The target is a DUF3006 domain-containing protein from Carnobacterium, possibly just one domain of the full protein.

Target sequence: MKMVLEEIEGDLARFIPDEGASFHVKKSLLPEKYQIGEVYEVTISEGQVSMIEPLKEETQERLAKMRQKRKKLLNKRKK

The binder is a nanobody, starting from this sequence: QVQLVESGGGLVQAGGSLRLSCAASGRTSSINAVGWFRQAPGKEREFVAAIIEIDGSTYYADSVKGRFTISRDNAKNTVYLQMNSLKPEDTAVYYCAAMVVFERLPSEENYDYWGQGTQVTVSS

Folding the sequences together gives this model.
């Protein structure tokens, strides 16, 4: 499942999926070089988190889409 | 800050069915999983089933697989346990519980909020 790492507070990490409620796990489950704002693949197996892995390409694609939407909004306001 | 209320328990003959409900209120957006546990007299409380809120995936104890089904209705903030082919061994107080920080689903120590329990009695 794809989720954005939204916040770290203490020993807890909060992920935001595209749909639904936020998802909280222990910070210790994150890869060593985590970054807030990046997209992660979160895998659950046998009733627990088995993997949290960064999706570098998905992160860049989402950022590019956000920049394009901002451009369109600014052009709309100029008219 | 989450309240859970079970309902739907009762007396049923072996082979029968019951549906339990777990209605959640309060800060329900913080819940990552809802589980059902049960405790028979003189026994330790045991895991029955759980549903993960984010993707709706379900997990069952071996003793209830194929007979019980956990489901949810997001519009009502309610989780259900459909219990079919009931046996006298299923007689217990059934508890729903909510997990905020996602950890191992069968482990009761990982659940932060608990309902009061509802009695299920299966007569032979």
């Amino acid at each position: 499942m794809k989720m954005v790492l939204e916040e770290i507070e203490g020993d807890l990490a909060r992920f935001i999926p595209d749909e639904g409620a936020s998802f909280h796990v222990k910070k210790s489950l994150l890869p060593e070089k985590y970054q807030i704002g990046e997209v992660y693949e979160v895998t659950i197996s046998e009733g627990q988190v088995s993997m949290i892995e960064p999706l570098k390409e998905e992160t860049q694609e989402r950022l590019a889409k956000m920049r394009q939407k901002r451009k369109k909004l600014l052009n709309k306001r100029k008219k | 800050q989450v309240q859970l209320v079970e309902s739907g328990g009762g007396l049923v003959q072996a082979g029968g069915s019951l549906r339990l409900s777990c209605a959640a209120s309060g800060r329900t957006s913080s819940i990552n999983a809802v589980g059902w546990f049960r405790q028979a007299p003189g026994k330790e409380r045991e895991f029955v089933a759980a549903i993960i809120e984010i993707d709706g995936s379900t997990y069952y104890a071996d003793s209830v697989k194929g007979r019980f089904t956990i489901s949810r209705d997001n519009a009502k903030n309610t989780v259900y346990l459909q219990m079919n082919s009931l046996k006298p061994e299923d007689t217990a107080v059934y508890y729903c519980a909510a997990m905020v920080v996602f950890e191992r689903l069968p482990s009761e120590e990982n659940y932060d909020y608990w309902g009061q329990g509802t009695q299920v009695t299966v007569s032979s």

The site on the target comprises strand residues M1, M3, L12, F23, H24, V25, K26, I44, Q48 and V49, with loop residues P17, S22, E46 and G47. Numbering is sequential along each chain and follows no antibody scheme. Every structure and effect described here comes from a computed prediction, not a measurement.

Each candidate carries several mutations in the binder and is compared with the template, the best design so far.

## Candidate 1

What follows from V101Y, F102I and R104Q, all in CDR3? V101 rests on target L12, H24 and V25. F102 lies against target F23, I44, Q48 and V49, and its backbone hydrogen-bonds to that of target H24. R104 only grazes target G47 and Q48.

Result: A large predicted loss, with no reliable placement of the binder. Enlarging one side chain while shrinking its neighbour may spoil the fit to the target's strands.

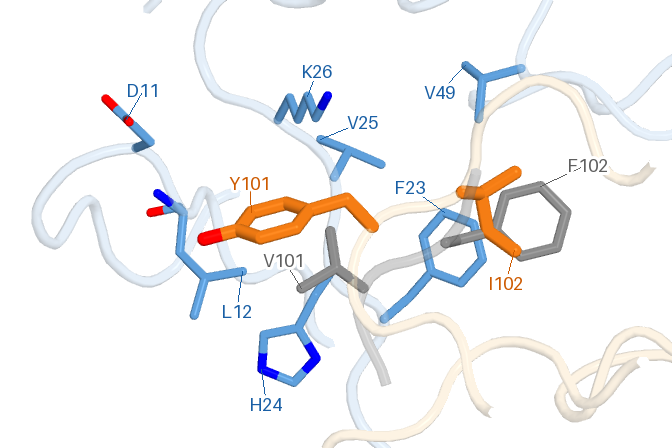
F102I and V101Y near target L12, F23, H24 and V49, with old side chains gray, new ones orange and target residues blue. Here and below, any dashes link polar atoms that lie close in one sampled model; a bond that most other predictions lack is treated as absent in the text.

## Candidate 2

How do E103A, R104L and L105T fare? E103 lies against target K26, and R104 is peripheral. L105 packs against target G47 and shares a backbone hydrogen bond with it.

Result: The set is predicted to be strongly deleterious, and the pose is uncertain. Removing a negative charge beside a lysine could contribute, but the contacts do not identify a cause.

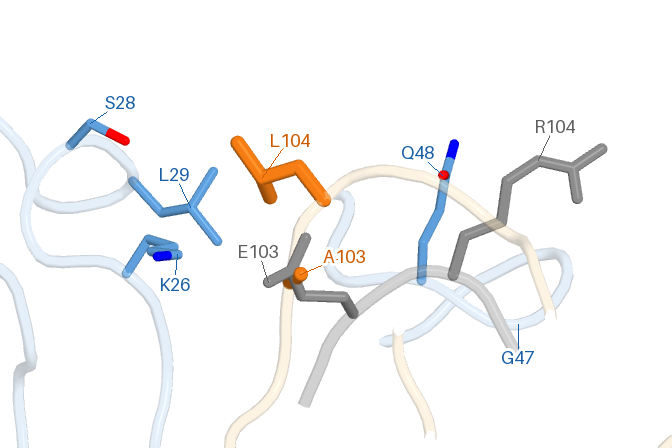
R104L and E103A, overlaid on the earlier design's pose, near target K26, G47 and Q48.

## Candidate 3

What do I54Y, Y59W and V100W do? In CDR2, I54 sits against target M1, M3, P17 and F23, and Y59 against target E46 and G47. In CDR3, V100 just brushes target H24.

Result: This is a predicted loss, and no dependable complex emerges. Every replacement is a bulkier aromatic residue, so crowding is plausible.

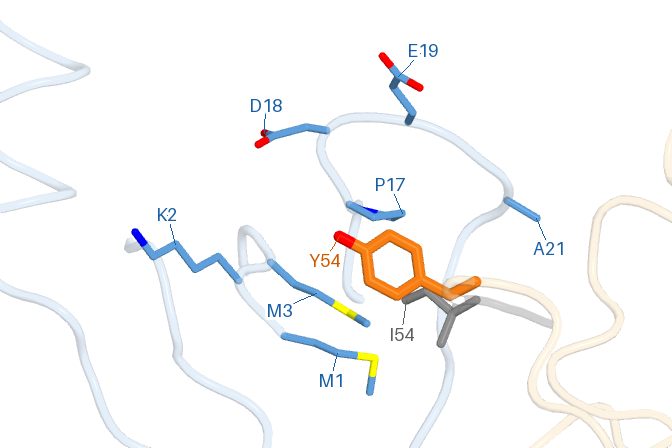
I54Y beside target M1, M3 and P17.

## Candidate 4

What happens with F102G, E103V and L105H? The original residues meet the target's hydrophobic patch around F23, its K26 and its G47, respectively.

Result: The predicted loss is large, and the binding mode is unresolved. Glycine removes the ring and makes the loop more flexible, either of which could be costly.

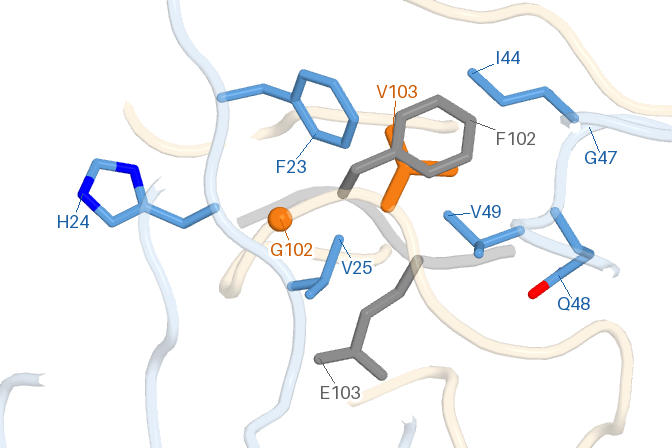
F102G and E103V near target F23, H24, I44 and V49.

## Candidate 5

Where do N32K, D55I and F102Y lead? N32, in CDR1, hydrogen-bonds to the backbone of target S22 and H24 and leans on target F23. D55 touches target M1, and F102 covers the hydrophobic patch.

Result: They are predicted to be highly deleterious, leaving no trustworthy pose. Lysine lacks an amide's ability to both donate and accept hydrogen bonds, and tyrosine may push a hydroxyl into nonpolar surroundings.

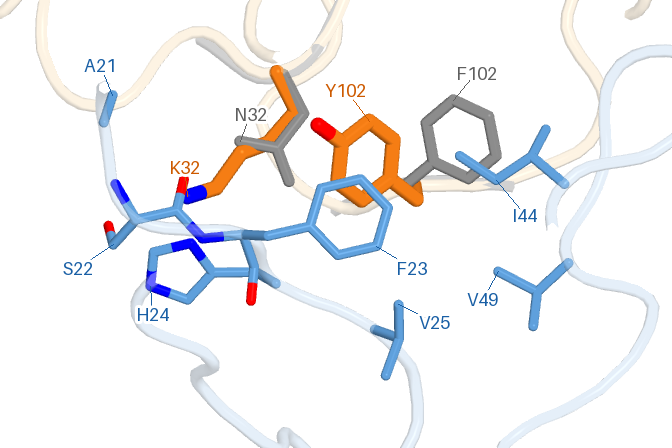
F102Y and N32K, overlaid on the earlier design's pose, near target S22, F23, H24 and I44.

## Candidate 6

What about V101L with F102Y? These positions flank the target's H24–V25 stretch, with V101 toward target L12 and F102 toward target I44 and V49.

Result: A large loss is predicted, again without a settled pose. Each mutation is chemically conservative, which suggests that at least one position has little room for change.

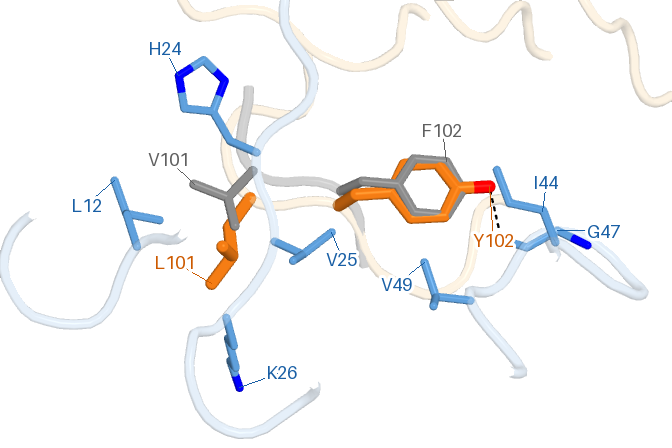
V101L and F102Y around target L12, H24, V25 and V49.

## Candidate 7

How does the binder respond to N32F, D55E and L105R? N32 bonds to the target backbone at S22 and H24, D55 contacts target M1, and L105 lies on target G47.

Result: The combination brings a large predicted loss and no credible complex. Phenylalanine cannot make the side-chain hydrogen bonds of N32, although the other mutations may also matter.

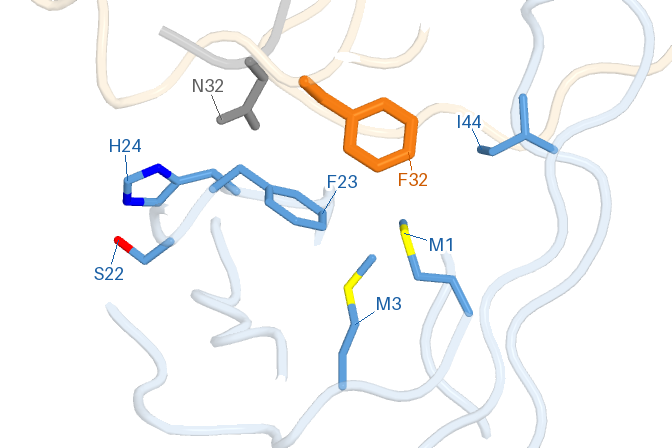
N32F beside target S22, F23 and H24.

## Candidate 8

What comes of N32Y, I54V and F102L? All the original side chains touch target F23, and N32 also bonds to the target backbone on either side of it.

Result: The candidate is predicted to be strongly deleterious, and its placement is doubtful. Reshaping so much of the surface around target F23 may be too disruptive.

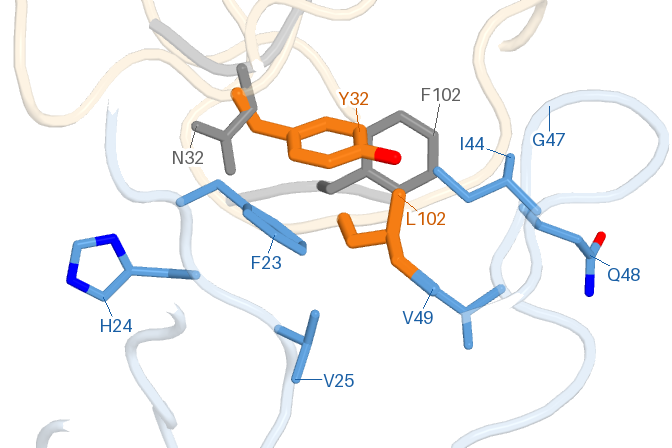
F102L and N32Y near target F23, H24, I44 and V49.

## Candidate 9

What is the effect of S29I, V101I and F102R? S29, in CDR1, skims target A21. V101 meets target L12, H24 and V25, while F102 occupies the hydrophobic patch.

Result: The outcome is a large predicted loss, with no firm pose. Burying a charged arginine among nonpolar side chains is a likely penalty.

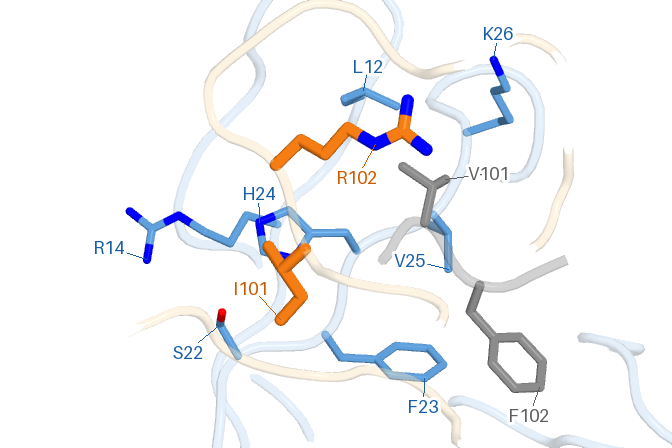
F102R and V101I, overlaid on the earlier design's pose, near target L12, F23, H24 and V25.

## Candidate 10

How do I54V and L105V compare with the template, still the starting design? I54 contacts target M1, M3, P17 and F23, and L105 pairs with target G47.

Result: The pair is predicted to be beneficial and becomes the template. Both valines keep their predecessors' contacts, including the backbone bond to target G47. Smaller side chains may settle more easily, but the contacts do not explain the gain. I54V also appears in candidate 8, so that loss probably stems from its companions.

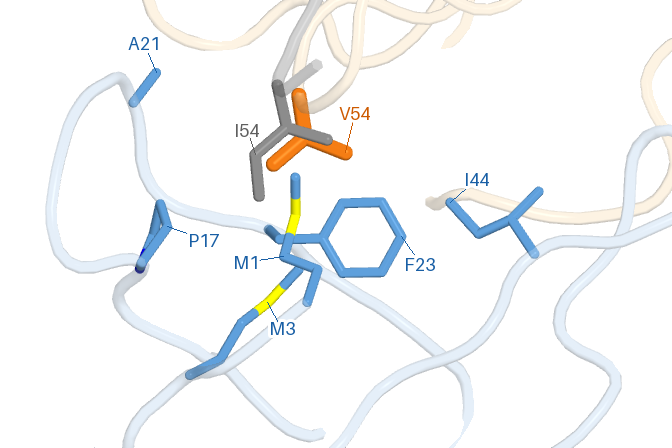
I54V against target M1, M3, P17 and F23.

## Candidate 11

What do N32Q, D55N and R104N bring? In this template, N32 touches target F23 and bonds to the target backbone only at H24. D55 rests on target M1, and R104 grazes target G47 and Q48.

Result: A predicted gain, and all three mutations carry forward. Q32 bonds to the backbone of both target S22 and H24 and packs against target F23 and H24. N55 keeps target M1, N104 stays peripheral, and F102 trades target G47 for V25. The longer amide at 32 may reach the backbone better, though its contribution is not isolated.

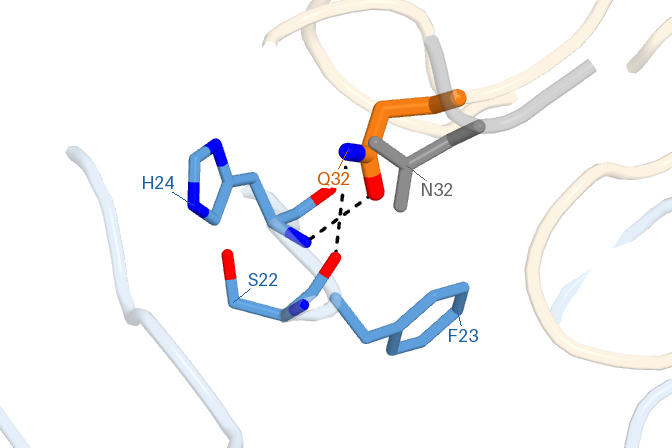
N32Q alongside target S22, F23 and H24.

## Candidate 12

What changes with Y59K, V100T and P106N? Y59 lies on target E46 and G47, V100 brushes target H24, and P106 has no consistent contact with the target.

Result: These are predicted to be beneficial and enter the template. K59 touches only target E46, while T100 and N106 remain marginal. N104 gains a hydrogen bond to target Q48, and N55 loosens its contact with target M1. Lysine may complement the glutamate's charge, and replacing proline may let CDR3 adjust.

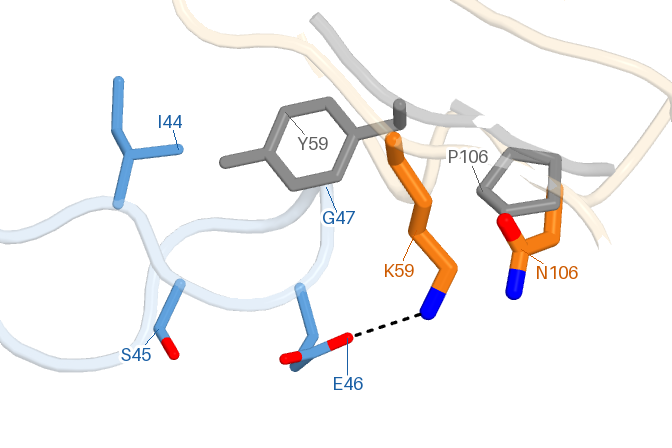
Y59K and P106N near target E46 and G47.

## Candidate 13

How do Q32T and F102N perform? Q32 bonds to the target backbone at S22 and H24. F102 now contacts target F23, V25, I44, Q48 and V49.

Result: The predicted loss is large, and the model cannot place the binder confidently. Threonine probably falls short of the target backbone, while asparagine offers little to a hydrophobic patch.

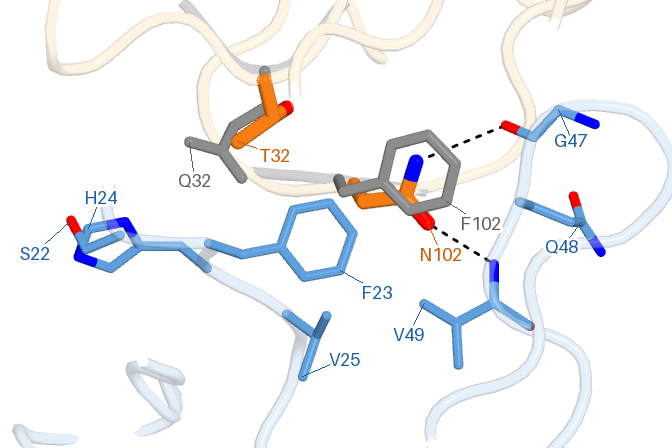
F102N and Q32T near target S22, F23, H24 and V49.

## Candidate 14

What follows from V54L, T100I and F102Y? V54 meets target M1, M3 and F23, T100 skims target H24, and F102 fills the hydrophobic patch.

Result: The set is predicted to be highly deleterious, with an uncertain pose. F102Y accompanies large losses with three different sets of companions, which points to a poorly tolerated hydroxyl without proving it.

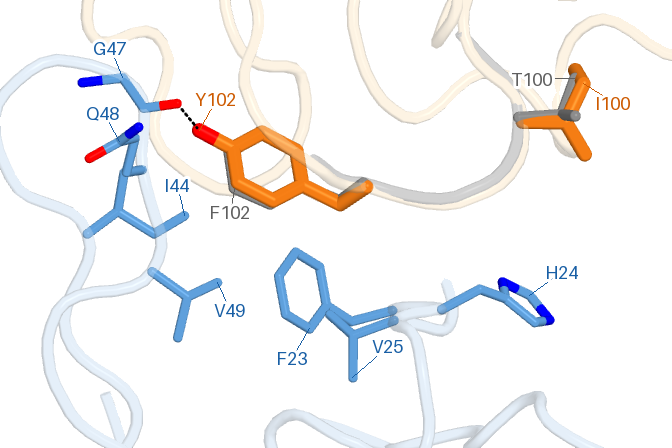
F102Y and T100I near target F23, H24, V25 and I44.

## Candidate 15

What happens with N55G, V101L and F102L? N55 lightly touches target M1 and I44, V101 lies against target L12 and V25, and F102 spans the patch between target F23 and V49.

Result: A large loss is predicted, and no reliable pose appears. Leucine is hydrophobic but may not reproduce the ring's broad, flat contact. V101 changes only in candidates that also change F102, so its own tolerance is unknown.

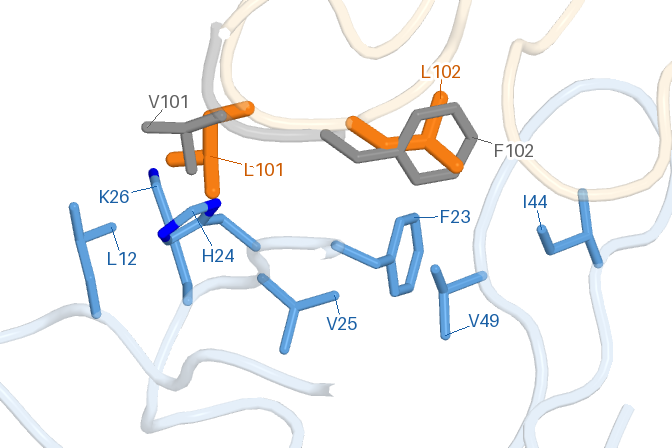
F102L and V101L around target L12, F23, V25 and V49.

## Candidate 16

Where do Q32T, K59N and V105A lead? Q32 bonds to the backbone of target S22 and H24, K59 touches target E46, and V105 pairs with target G47.

Result: They give a large predicted loss, though the complex can still be modelled. T32 loses the hydrogen bonds and only grazes target H24, and F102 loses target V25. N59 touches target E46 and G47, and A105 keeps its backbone bond. The missing bonds at 32 are the likeliest cause, although the lost charge at 59 could contribute.

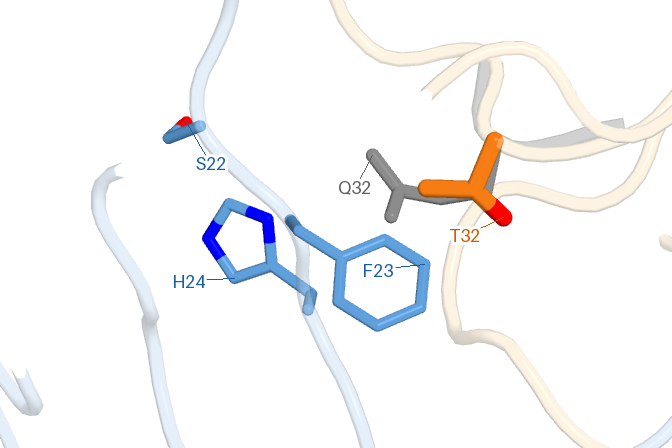
Q32T beside target S22, F23 and H24.

## Candidate 17

What do S57Q, K59R and E103R do? S57, in CDR2, brushes target I44, K59 contacts target E46, and E103 lies against target K26.

Result: The set is predicted to be neutral, so the template stays. Q57 bonds to the backbone of target I44, R59 touches target E46 and G47, and V54 regains target P17. However, R103 only grazes target K26 and G47, F102 loses target V25, and N104 loses its bond to target Q48. These changes may cancel out.

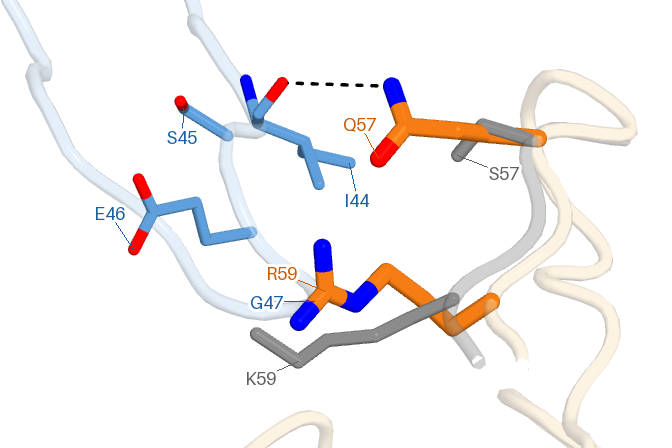
K59R and S57Q near target I44, E46 and G47.

## What this target wants

The best design is candidate 12, which carries N32Q, I54V, D55N, Y59K, V100T, R104N, L105V and P106N. It shows a large predicted gain over the start, with a confidently modelled interface.

Final sequence: QVQLVESGGGLVQAGGSLRLSCAASGRTSSIQAVGWFRQAPGKEREFVAAIIEVNGSTKYADSVKGRFTISRDNAKNTVYLQMNSLKPEDTAVYYCAAMTVFENVNSEENYDYWGQGTQVTVSS

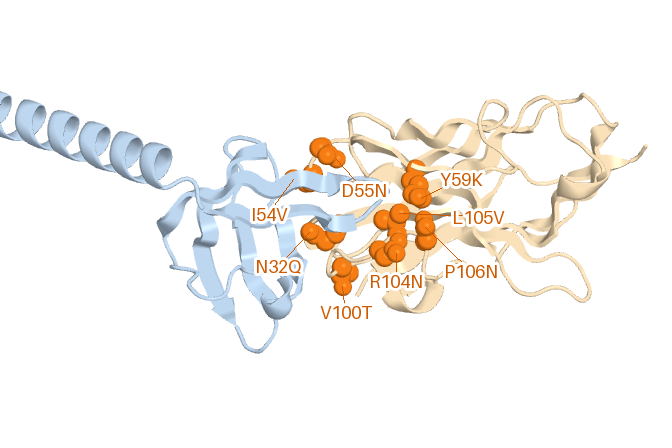
The whole final complex, with the target pale blue, the binder pale orange and side chains that differ from the start as orange spheres.

The predictions favor phenylalanine at binder position 102, covering target F23, V25, I44, Q48 and V49 while its backbone bonds to target H24. They also favor an amide at 32, glutamine in the best design, that reaches the backbone of target S22 and H24.

Compact hydrophobic binder residues complete the core: V54 on target M1, M3 and F23, I52 on target I44, V101 on target L12 and V25, and V105 on target G47, with a backbone bond. At the rim, binder K59 faces target E46, E103 faces target K26, and N104 bonds to target Q48. The rim appears more adaptable, since even reversing the charge at 103 is part of a neutral candidate.

The predictions argue against replacing F102, even with tyrosine or leucine, against short, aromatic or charged substitutes at 32, and against added bulk at 54. Because no mutation is tested alone, these preferences are inferences from combinations, and real binding remains untested.